# Interface mutations in a nanobody designed against a DUF4242 protein

The starting design is a nanobody (VHH) that lies against helices and adjoining loops of a DUF4242 domain-containing protein from an unclassified Mesorhizobium, using both its CDRs and its framework. All structures and binding outcomes here are predictions, with no affinity measurements behind them.

Target sequence: MQKYIIERAIPKVGTFEREQLREASRVSNTVLAELGPEIQWVESFVAEDKTFCVYLAKDEEIIQRHAKMSGFPATKITQVKRLFDPTTAHAGA

Starting nanobody: QVQLQESGGGLVQPGGSLRLSCAASGTDFSENLVGWYRQAPGKERELVASIFANGYTLYAESVEGRFTISRDNVKNTLYLQMNSLKPEDTAMYYCRDYSTSSWGQGTQVTVSS

Modelled complex:
Amino acid sequence: MQKYIIERAIPKVGTFEREQLREASRVSNTVLAELGPEIQWVESFVAEDKTFCVYLAKDEEIIQRHAKMSGFPATKITQVKRLFDPTTAHAGA
Amino acid sequence: QVQLQESGGGLVQPGGSLRLSCAASGTDFSENLVGWYRQAPGKERELVASIFANGYTLYAESVEGRFTISRDNVKNTLYLQMNSLKPEDTAMYYCRDYSTSSWGQGTQVTVSS
């Protein structure tokens, strides 16, 4: 499975309270259960008018299917090729 | 026991309009994210429109600007106003309350000349 970052343009999503995020999570989890093991939601970051959602998925096609079934747009899908962090600077790492 | 009953489907010409209704019992639409799905033959169900408890709405790109979701909390009823209908809108339409796993029976919408 590959890692993806999905941007979802959702105007004013940054104003969503815990209840709206619970409603959205319930929908997403229902769709994920219907799609099966080739897609996994890791976490989402909520900005003012968009979300950045981290997924593990077989390909972009199943991510698009999740978006159609949930109604949460997949505005931009970016495959993560590599990760690095402050520890990457260390030799022998 | 949750029961959902869709109605208002039918045969219309391209450019026509229909209003779908979904009456619910055993659940409170005012407290839940609810929505309309559609399924054409040989295709997966897709979300058409949904409405959060606070009234925030989402639409599929293919229907935005043509369809309007609304609900009447007194009647516990969900609506879908469908304008400027196209042949590609032909499908069985279902309402869903995401707090349950239940679906309605569906109502057929057929758009043909």

Residues are numbered sequentially along each chain, not by an antibody scheme. In CDR2, F52, A53, N54, Y56 and L58 cover a target surface formed by helical Q20, E23 and A24 and loop residues I10, P11, F16 and F72. L33 of CDR1 and Y98 of CDR3 meet target V27, while R96 of CDR3 forms a salt bridge with target E34. In the framework, Y37, E46 and L47 lie along target K68 to G71, and E44 pairs with target R65.

Each step mutates the parent sequence, meaning the best design so far.

## Step 1: L58S

L58 in CDR2, which rests against target F72, becomes serine. The variant is expected to be a much weaker binder. It has no reliably modelled pose, but a small polar side chain plausibly leaves the target's phenyl ring without its hydrophobic partner.

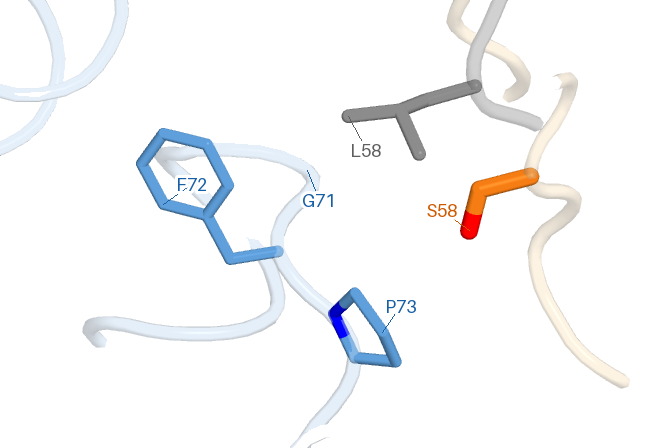
L58S beside target G71, F72 and P73, with the old side chain in gray, the new one in orange and target residues in blue. These views use one predicted model apiece and draw its polar contacts as dashes; the description keeps to bonds found in a majority of the models.

## Step 2: F52K

Lysine replaces binder F52, whose ring nestles among target F16, Q20, E23, A24 and F72. This design is predicted to bind far worse. Its placement is uncertain; the likely cost is exchanging a broad nonpolar ring for a charge in a partly hydrophobic site.

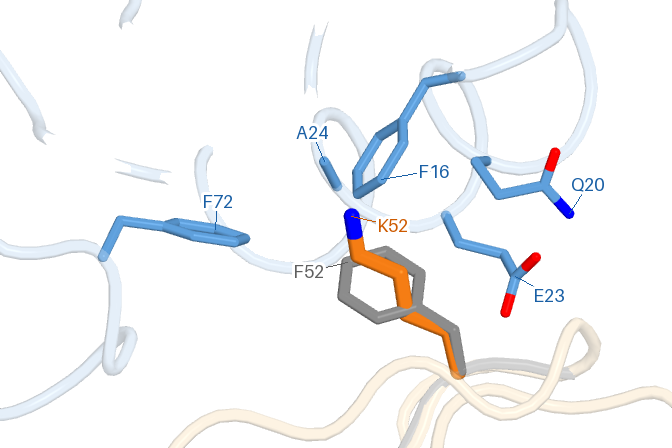
F52K overlaid on the parent pose, with target F16, Q20, E23, A24 and F72.

## Step 3: A53T

Binder A53, whose backbone hydrogen-bonds to target E23, becomes threonine. The mutation is expected to help and enters the parent sequence. T53 keeps the backbone bond, adds a side-chain hydrogen bond to E23 and packs against it. These gains apparently outweigh the loss of the backbone bond from binder L33 to the same glutamate.

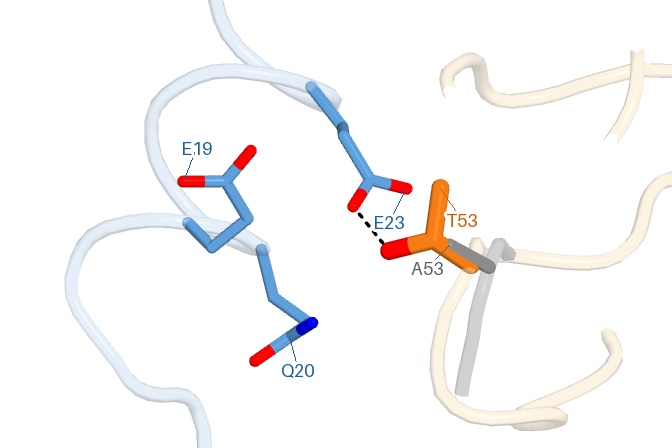
A53T beside target E19, Q20 and E23.

## Step 4: Y56P

Binder Y56 lies against target I10, P11 and F16 and hydrogen-bonds to the P11 backbone. With proline in its place, the design underperforms greatly in silico. No dependable complex emerges. Proline lacks both the aromatic ring and the hydroxyl, and may also distort CDR2.

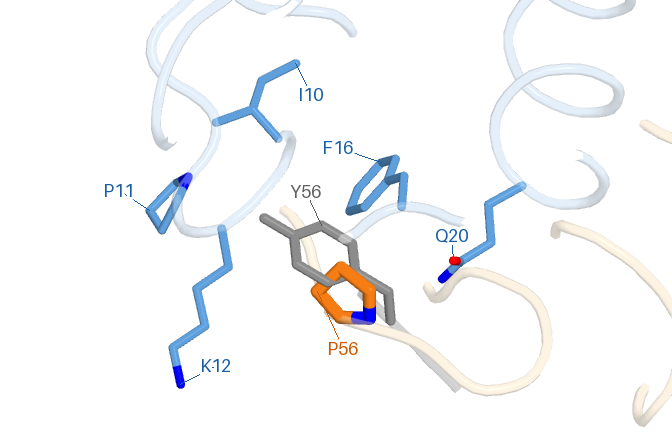
Y56P with target I10, P11, K12, F16 and Q20.

## Step 5: T53F and Y98H

Phenylalanine replaces binder T53, the partner of target E23, and histidine replaces binder Y98, which touches target V27. The pair is expected to hurt binding severely. The pose is unresolved, and neither mutation can be singled out: the first removes a hydroxyl and adds bulk, while the second offers valine a more polar neighbour.

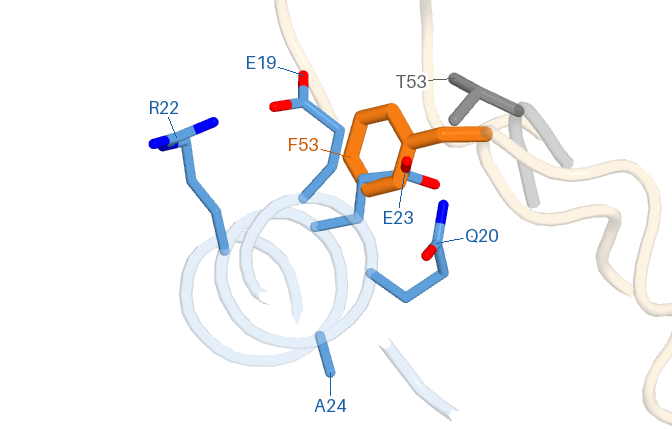
T53F superimposed on the parent pose, near target Q20, R22, E23 and A24.

## Step 6: Y56D

Aspartate takes the place of binder Y56, which spans target I10, P11 and F16. The result is expected to be a far weaker binder. Its contacts cannot be assigned with confidence, but a short carboxylate seems poorly suited to covering these nonpolar side chains.

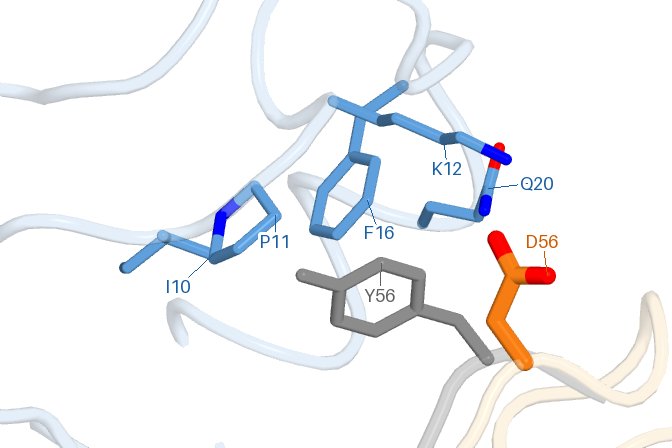
Y56D near target I10, P11, K12, F16 and Q20.

## Step 7: F52Y and T53E

Binder F52, seated between the target helix and target F16 and F72, becomes tyrosine, while binder T53, bonded to target E23, becomes glutamate. The variant is predicted to bind much worse and has no trustworthy pose. E53 may repel target E23, or the added hydroxyl may fit poorly; the two effects are not separated.

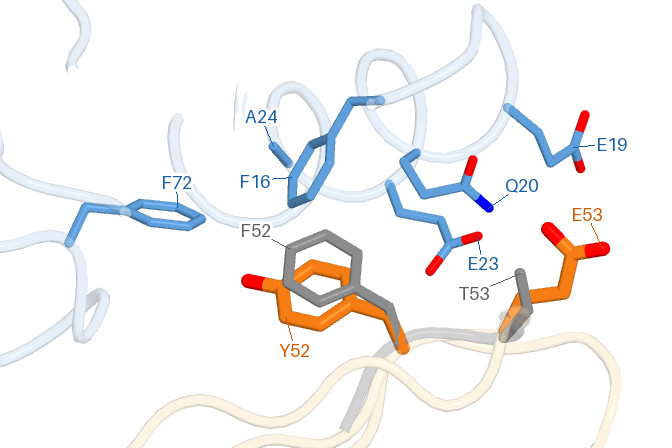
F52Y and T53E placed on the parent pose, with target F16, Q20, E23 and F72.

## Step 8: Y56H

Histidine replaces binder Y56, the contact for target I10, P11 and F16. The design underperforms in silico. H56 still touches F16 but loses I10 and P11, including the backbone hydrogen bond, suggesting that the smaller ring reaches only part of the site.

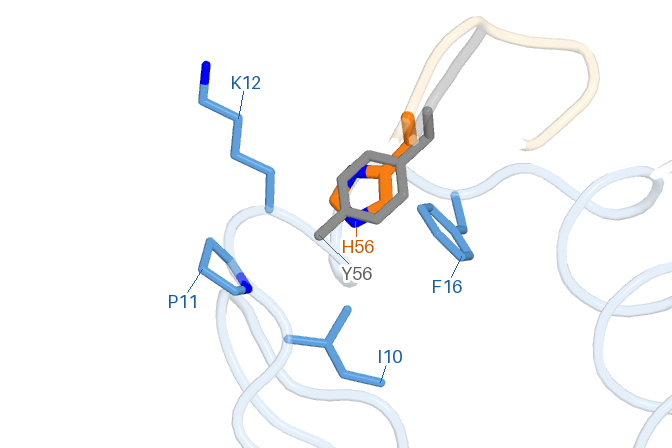
Y56H beside target I10, P11, K12 and F16.

## Step 9: Y56W

Binder Y56, with its packing on the target loop and its bond to target P11, now becomes tryptophan. This is expected to hurt greatly. The complex cannot be modelled reliably. Aromatic character alone appears insufficient, and tyrosine's shape and hydroxyl probably matter.

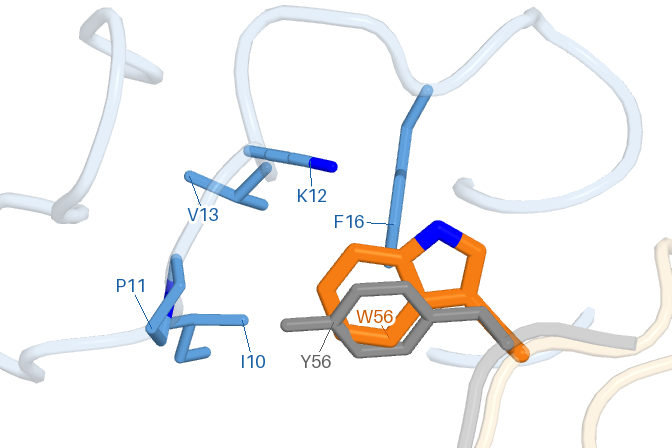
Y56W overlaid on the parent pose, with target I10, P11, K12, V13 and F16.

## Step 10: T53N

Binder T53, which holds target E23 through backbone and side chain, becomes asparagine. The variant is predicted to bind far worse. N53 hydrogen-bonds to target Q20 and E23 and still packs against E23, but the backbone bond disappears. Binder Y37 also loses its packing with target M69, as does binder Y56 with target P11. The new bonds may come at the expense of the wider fit.

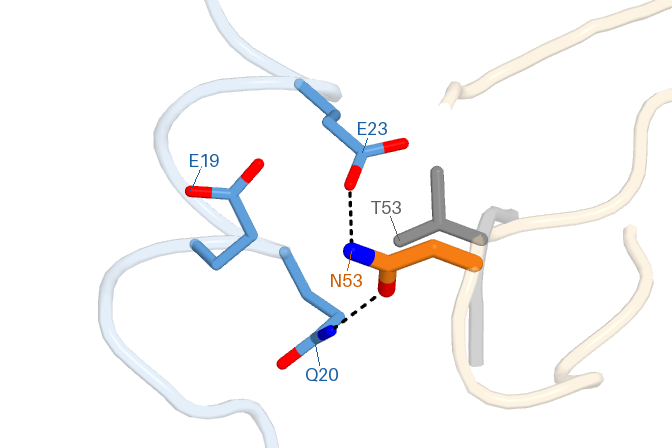
T53N with target E19, Q20 and E23.

## Step 11: E31K and L33V

In CDR1, E31, which has no persistent target contact, becomes lysine, and L33, which touches target E23 and V27, becomes valine. This design is expected to be a stronger binder, and both mutations are carried forward. V33 has the same partners and K31 gains none, so the contacts do not explain the improvement. Valine may fit more neatly, or the charge reversal may suit the target's glutamates at a distance, but neither is tested alone.

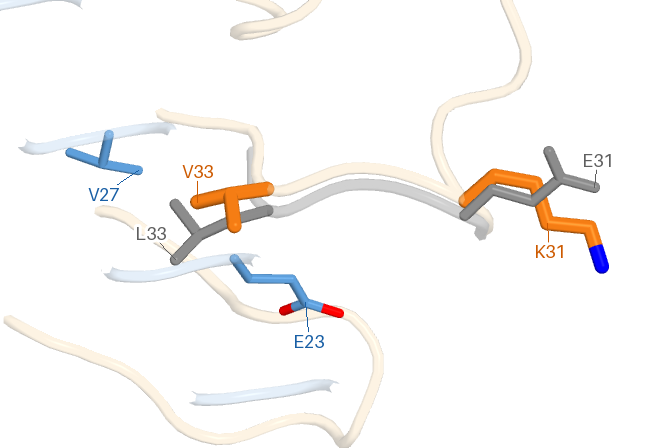
L33V and E31K with target E23 and V27.

## Step 12: F52E

Glutamate replaces binder F52 amid target F16, Q20, E23, A24 and F72. The variant underperforms by a wide margin in silico, with no well-defined pose. Lost ring packing and a negative charge near target E23 are both plausible causes.

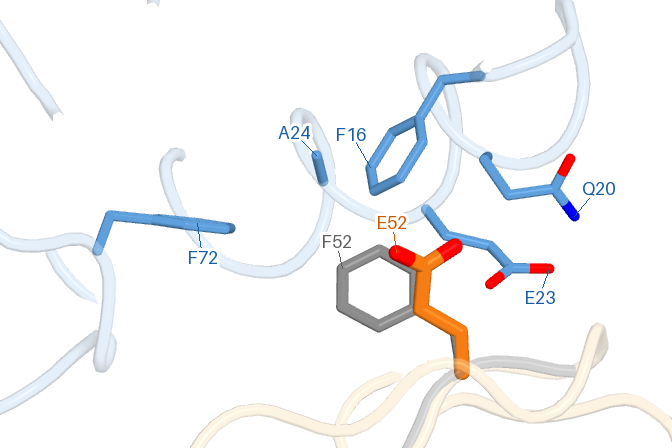
F52E superimposed on the parent pose, among target F16, Q20, E23, A24 and F72.

## Step 13: Y98F

Binder Y98, which in the current parent sequence touches target T30 as well as V27, becomes phenylalanine. The design is predicted to bind better and becomes the parent sequence. F98 keeps the same partners, so no new contact accounts for the gain. Perhaps this patch prefers a ring with no hydroxyl to desolvate.

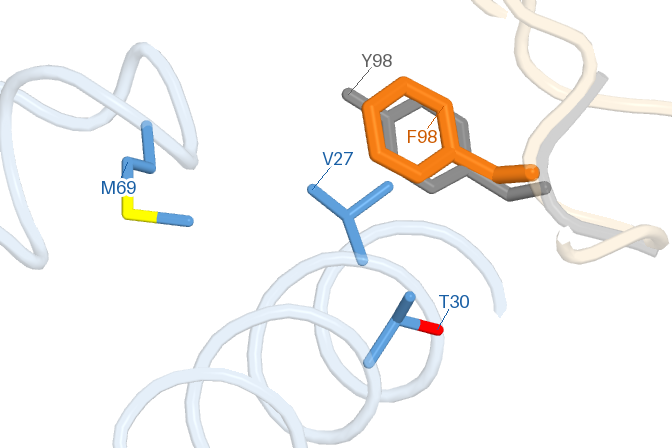
Y98F near target V27, T30 and M69.

## Step 14: V33K

Lysine replaces binder V33, which sits against target E23 and V27. The variant is expected to be a much weaker binder. K33 keeps those partners, bonds through its backbone to E23 and reaches the backbone of target S70 as the pose shifts. Binder Y37 and R96 gain hydrogen bonds to the target backbone, and binder E44 switches its salt bridge from target R65 to K68, but packing against target M69 and R65 is lost. The added polar contacts seemingly cannot make up for the displacement.

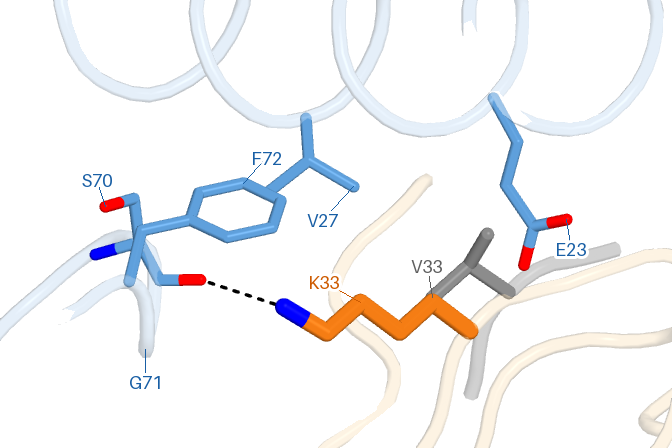
V33K with target E23, V27, S70, G71 and F72.

## Step 15: Y56R and F98Y

Binder Y56, now packed against target I10 and F16 and bonded to P11, becomes arginine, while binder F98, on target V27 and T30, reverts to tyrosine. The combination is predicted to bind far worse. In a shifted pose, R56 retains F16 and the P11 bond but loses I10, Y98 loses T30, and binder L47 leaves target S70. The reversion undoes an earlier gain, and arginine probably covers the loop less well, though their shares are unknown.

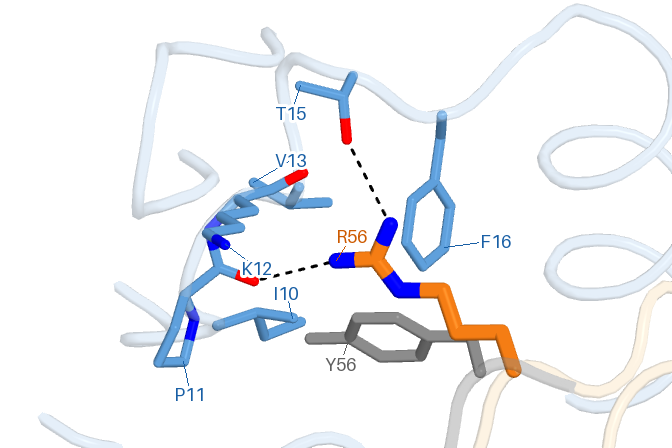
Y56R beside target I10, P11, K12, V13, T15 and F16.

## Step 16: F52P and Y56F

Proline replaces binder F52, which bridges the target helix and target F16 and F72, and phenylalanine replaces binder Y56, the hydrogen-bond partner of target P11. Together they are expected to hurt substantially. The nanobody adopts another pose, with P52 on target I10 and F16, and F56 on target I10 and F72. Losing either the central ring or the hydroxyl could have unseated CDR2.

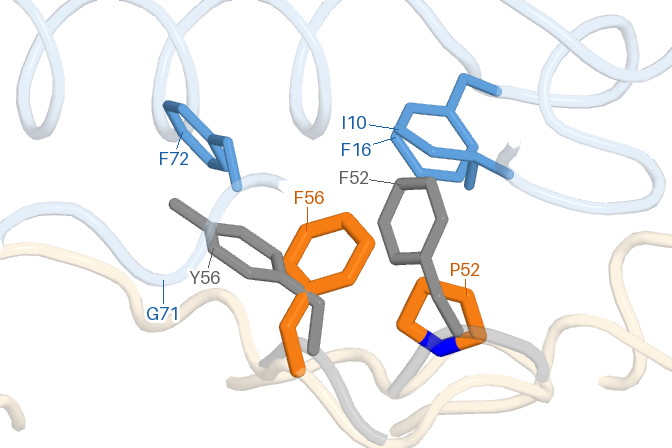
F52P and Y56F with target I10, F16, G71 and F72, the parent binder overlaid on the new pose.

## Step 17: N54S

Binder N54, which leans on target Q20, becomes serine. The variant is expected to be a weaker binder. S54 keeps that contact and adds a hydrogen bond to Q20, but binder F52 loses target F16, and binder Y56 loses target I10 and its bond to P11. Asparagine may therefore help position the neighbouring rings.

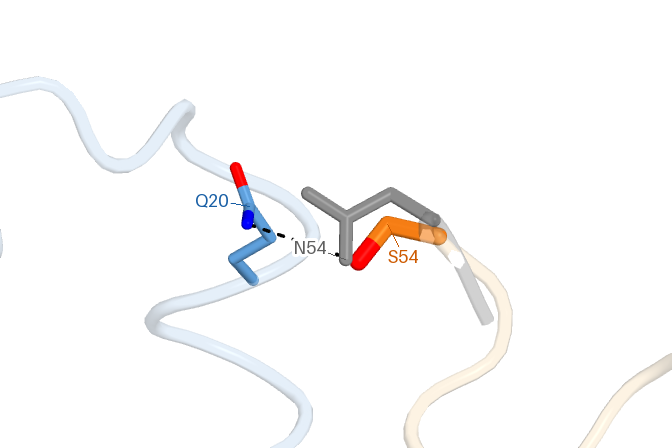
N54S beside target Q20.

## Step 18: F52L

Leucine replaces binder F52 against target F16, Q20, E23, A24 and F72. The design underperforms in silico. L52 reaches only F16 and Q20, suggesting that a smaller hydrophobic side chain cannot span the site.

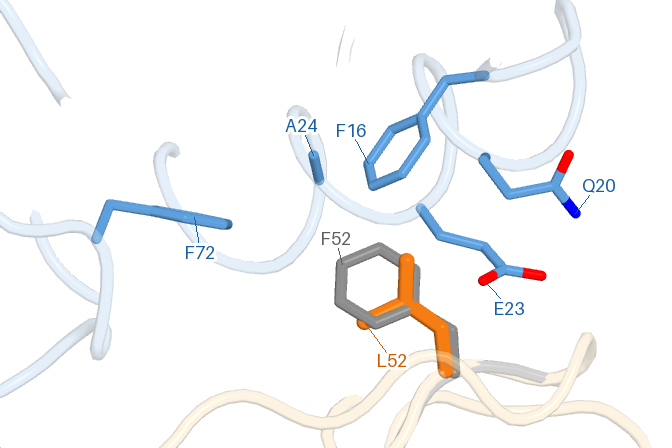
F52L among target F16, Q20, E23, A24 and F72.

## The design carrying E31K, L33V, A53T and Y98F

The best design overall arises in step 13. It is predicted to bind far better than the starting nanobody, and its interface is modelled with confidence.

Final nanobody: QVQLQESGGGLVQPGGSLRLSCAASGTDFSKNVVGWYRQAPGKERELVASIFTNGYTLYAESVEGRFTISRDNVKNTLYLQMNSLKPEDTAMYYCRDFSTSSWGQGTQVTVSS

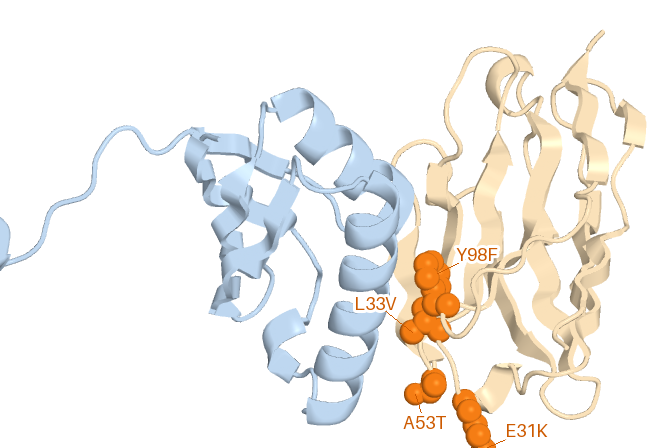
The final complex, with the target in pale blue, the binder in pale orange and the side chains changed by E31K, L33V, A53T and Y98F as orange spheres.

## What the target asks of a binder

The predictions favor a CDR2 built around F52 and Y56. Phenylalanine at 52 bridges the target helix and target F16 and F72, while tyrosine at 56 combines nonpolar packing with a hydrogen bond to the target P11 backbone. Around them, the preferred residues are threonine at 53, gripping target E23 through backbone and side chain, asparagine at 54 beside target Q20, and hydrophobic leucine at 58 against target F72.

Near target V27, the predictions favor nonpolar binder residues: phenylalanine at 98, and valine at 33 when introduced together with K31. Binder Y37 and L47 hydrogen-bond to the target backbone, and binder E44 and R96 form salt bridges with target R65 and E34, although no mutation tests their contributions.

The models argue against charge at binder positions 33, 52 and 56, against shrinking 52 or 58, and against proline or a differently sized ring at 56. They also disfavor extra hydrogen bonds that come with lost packing elsewhere, as in T53N, V33K and N54S. The predicted gains come from changes that preserve the seating of the aromatic residues in CDR2 and refine the surface around them.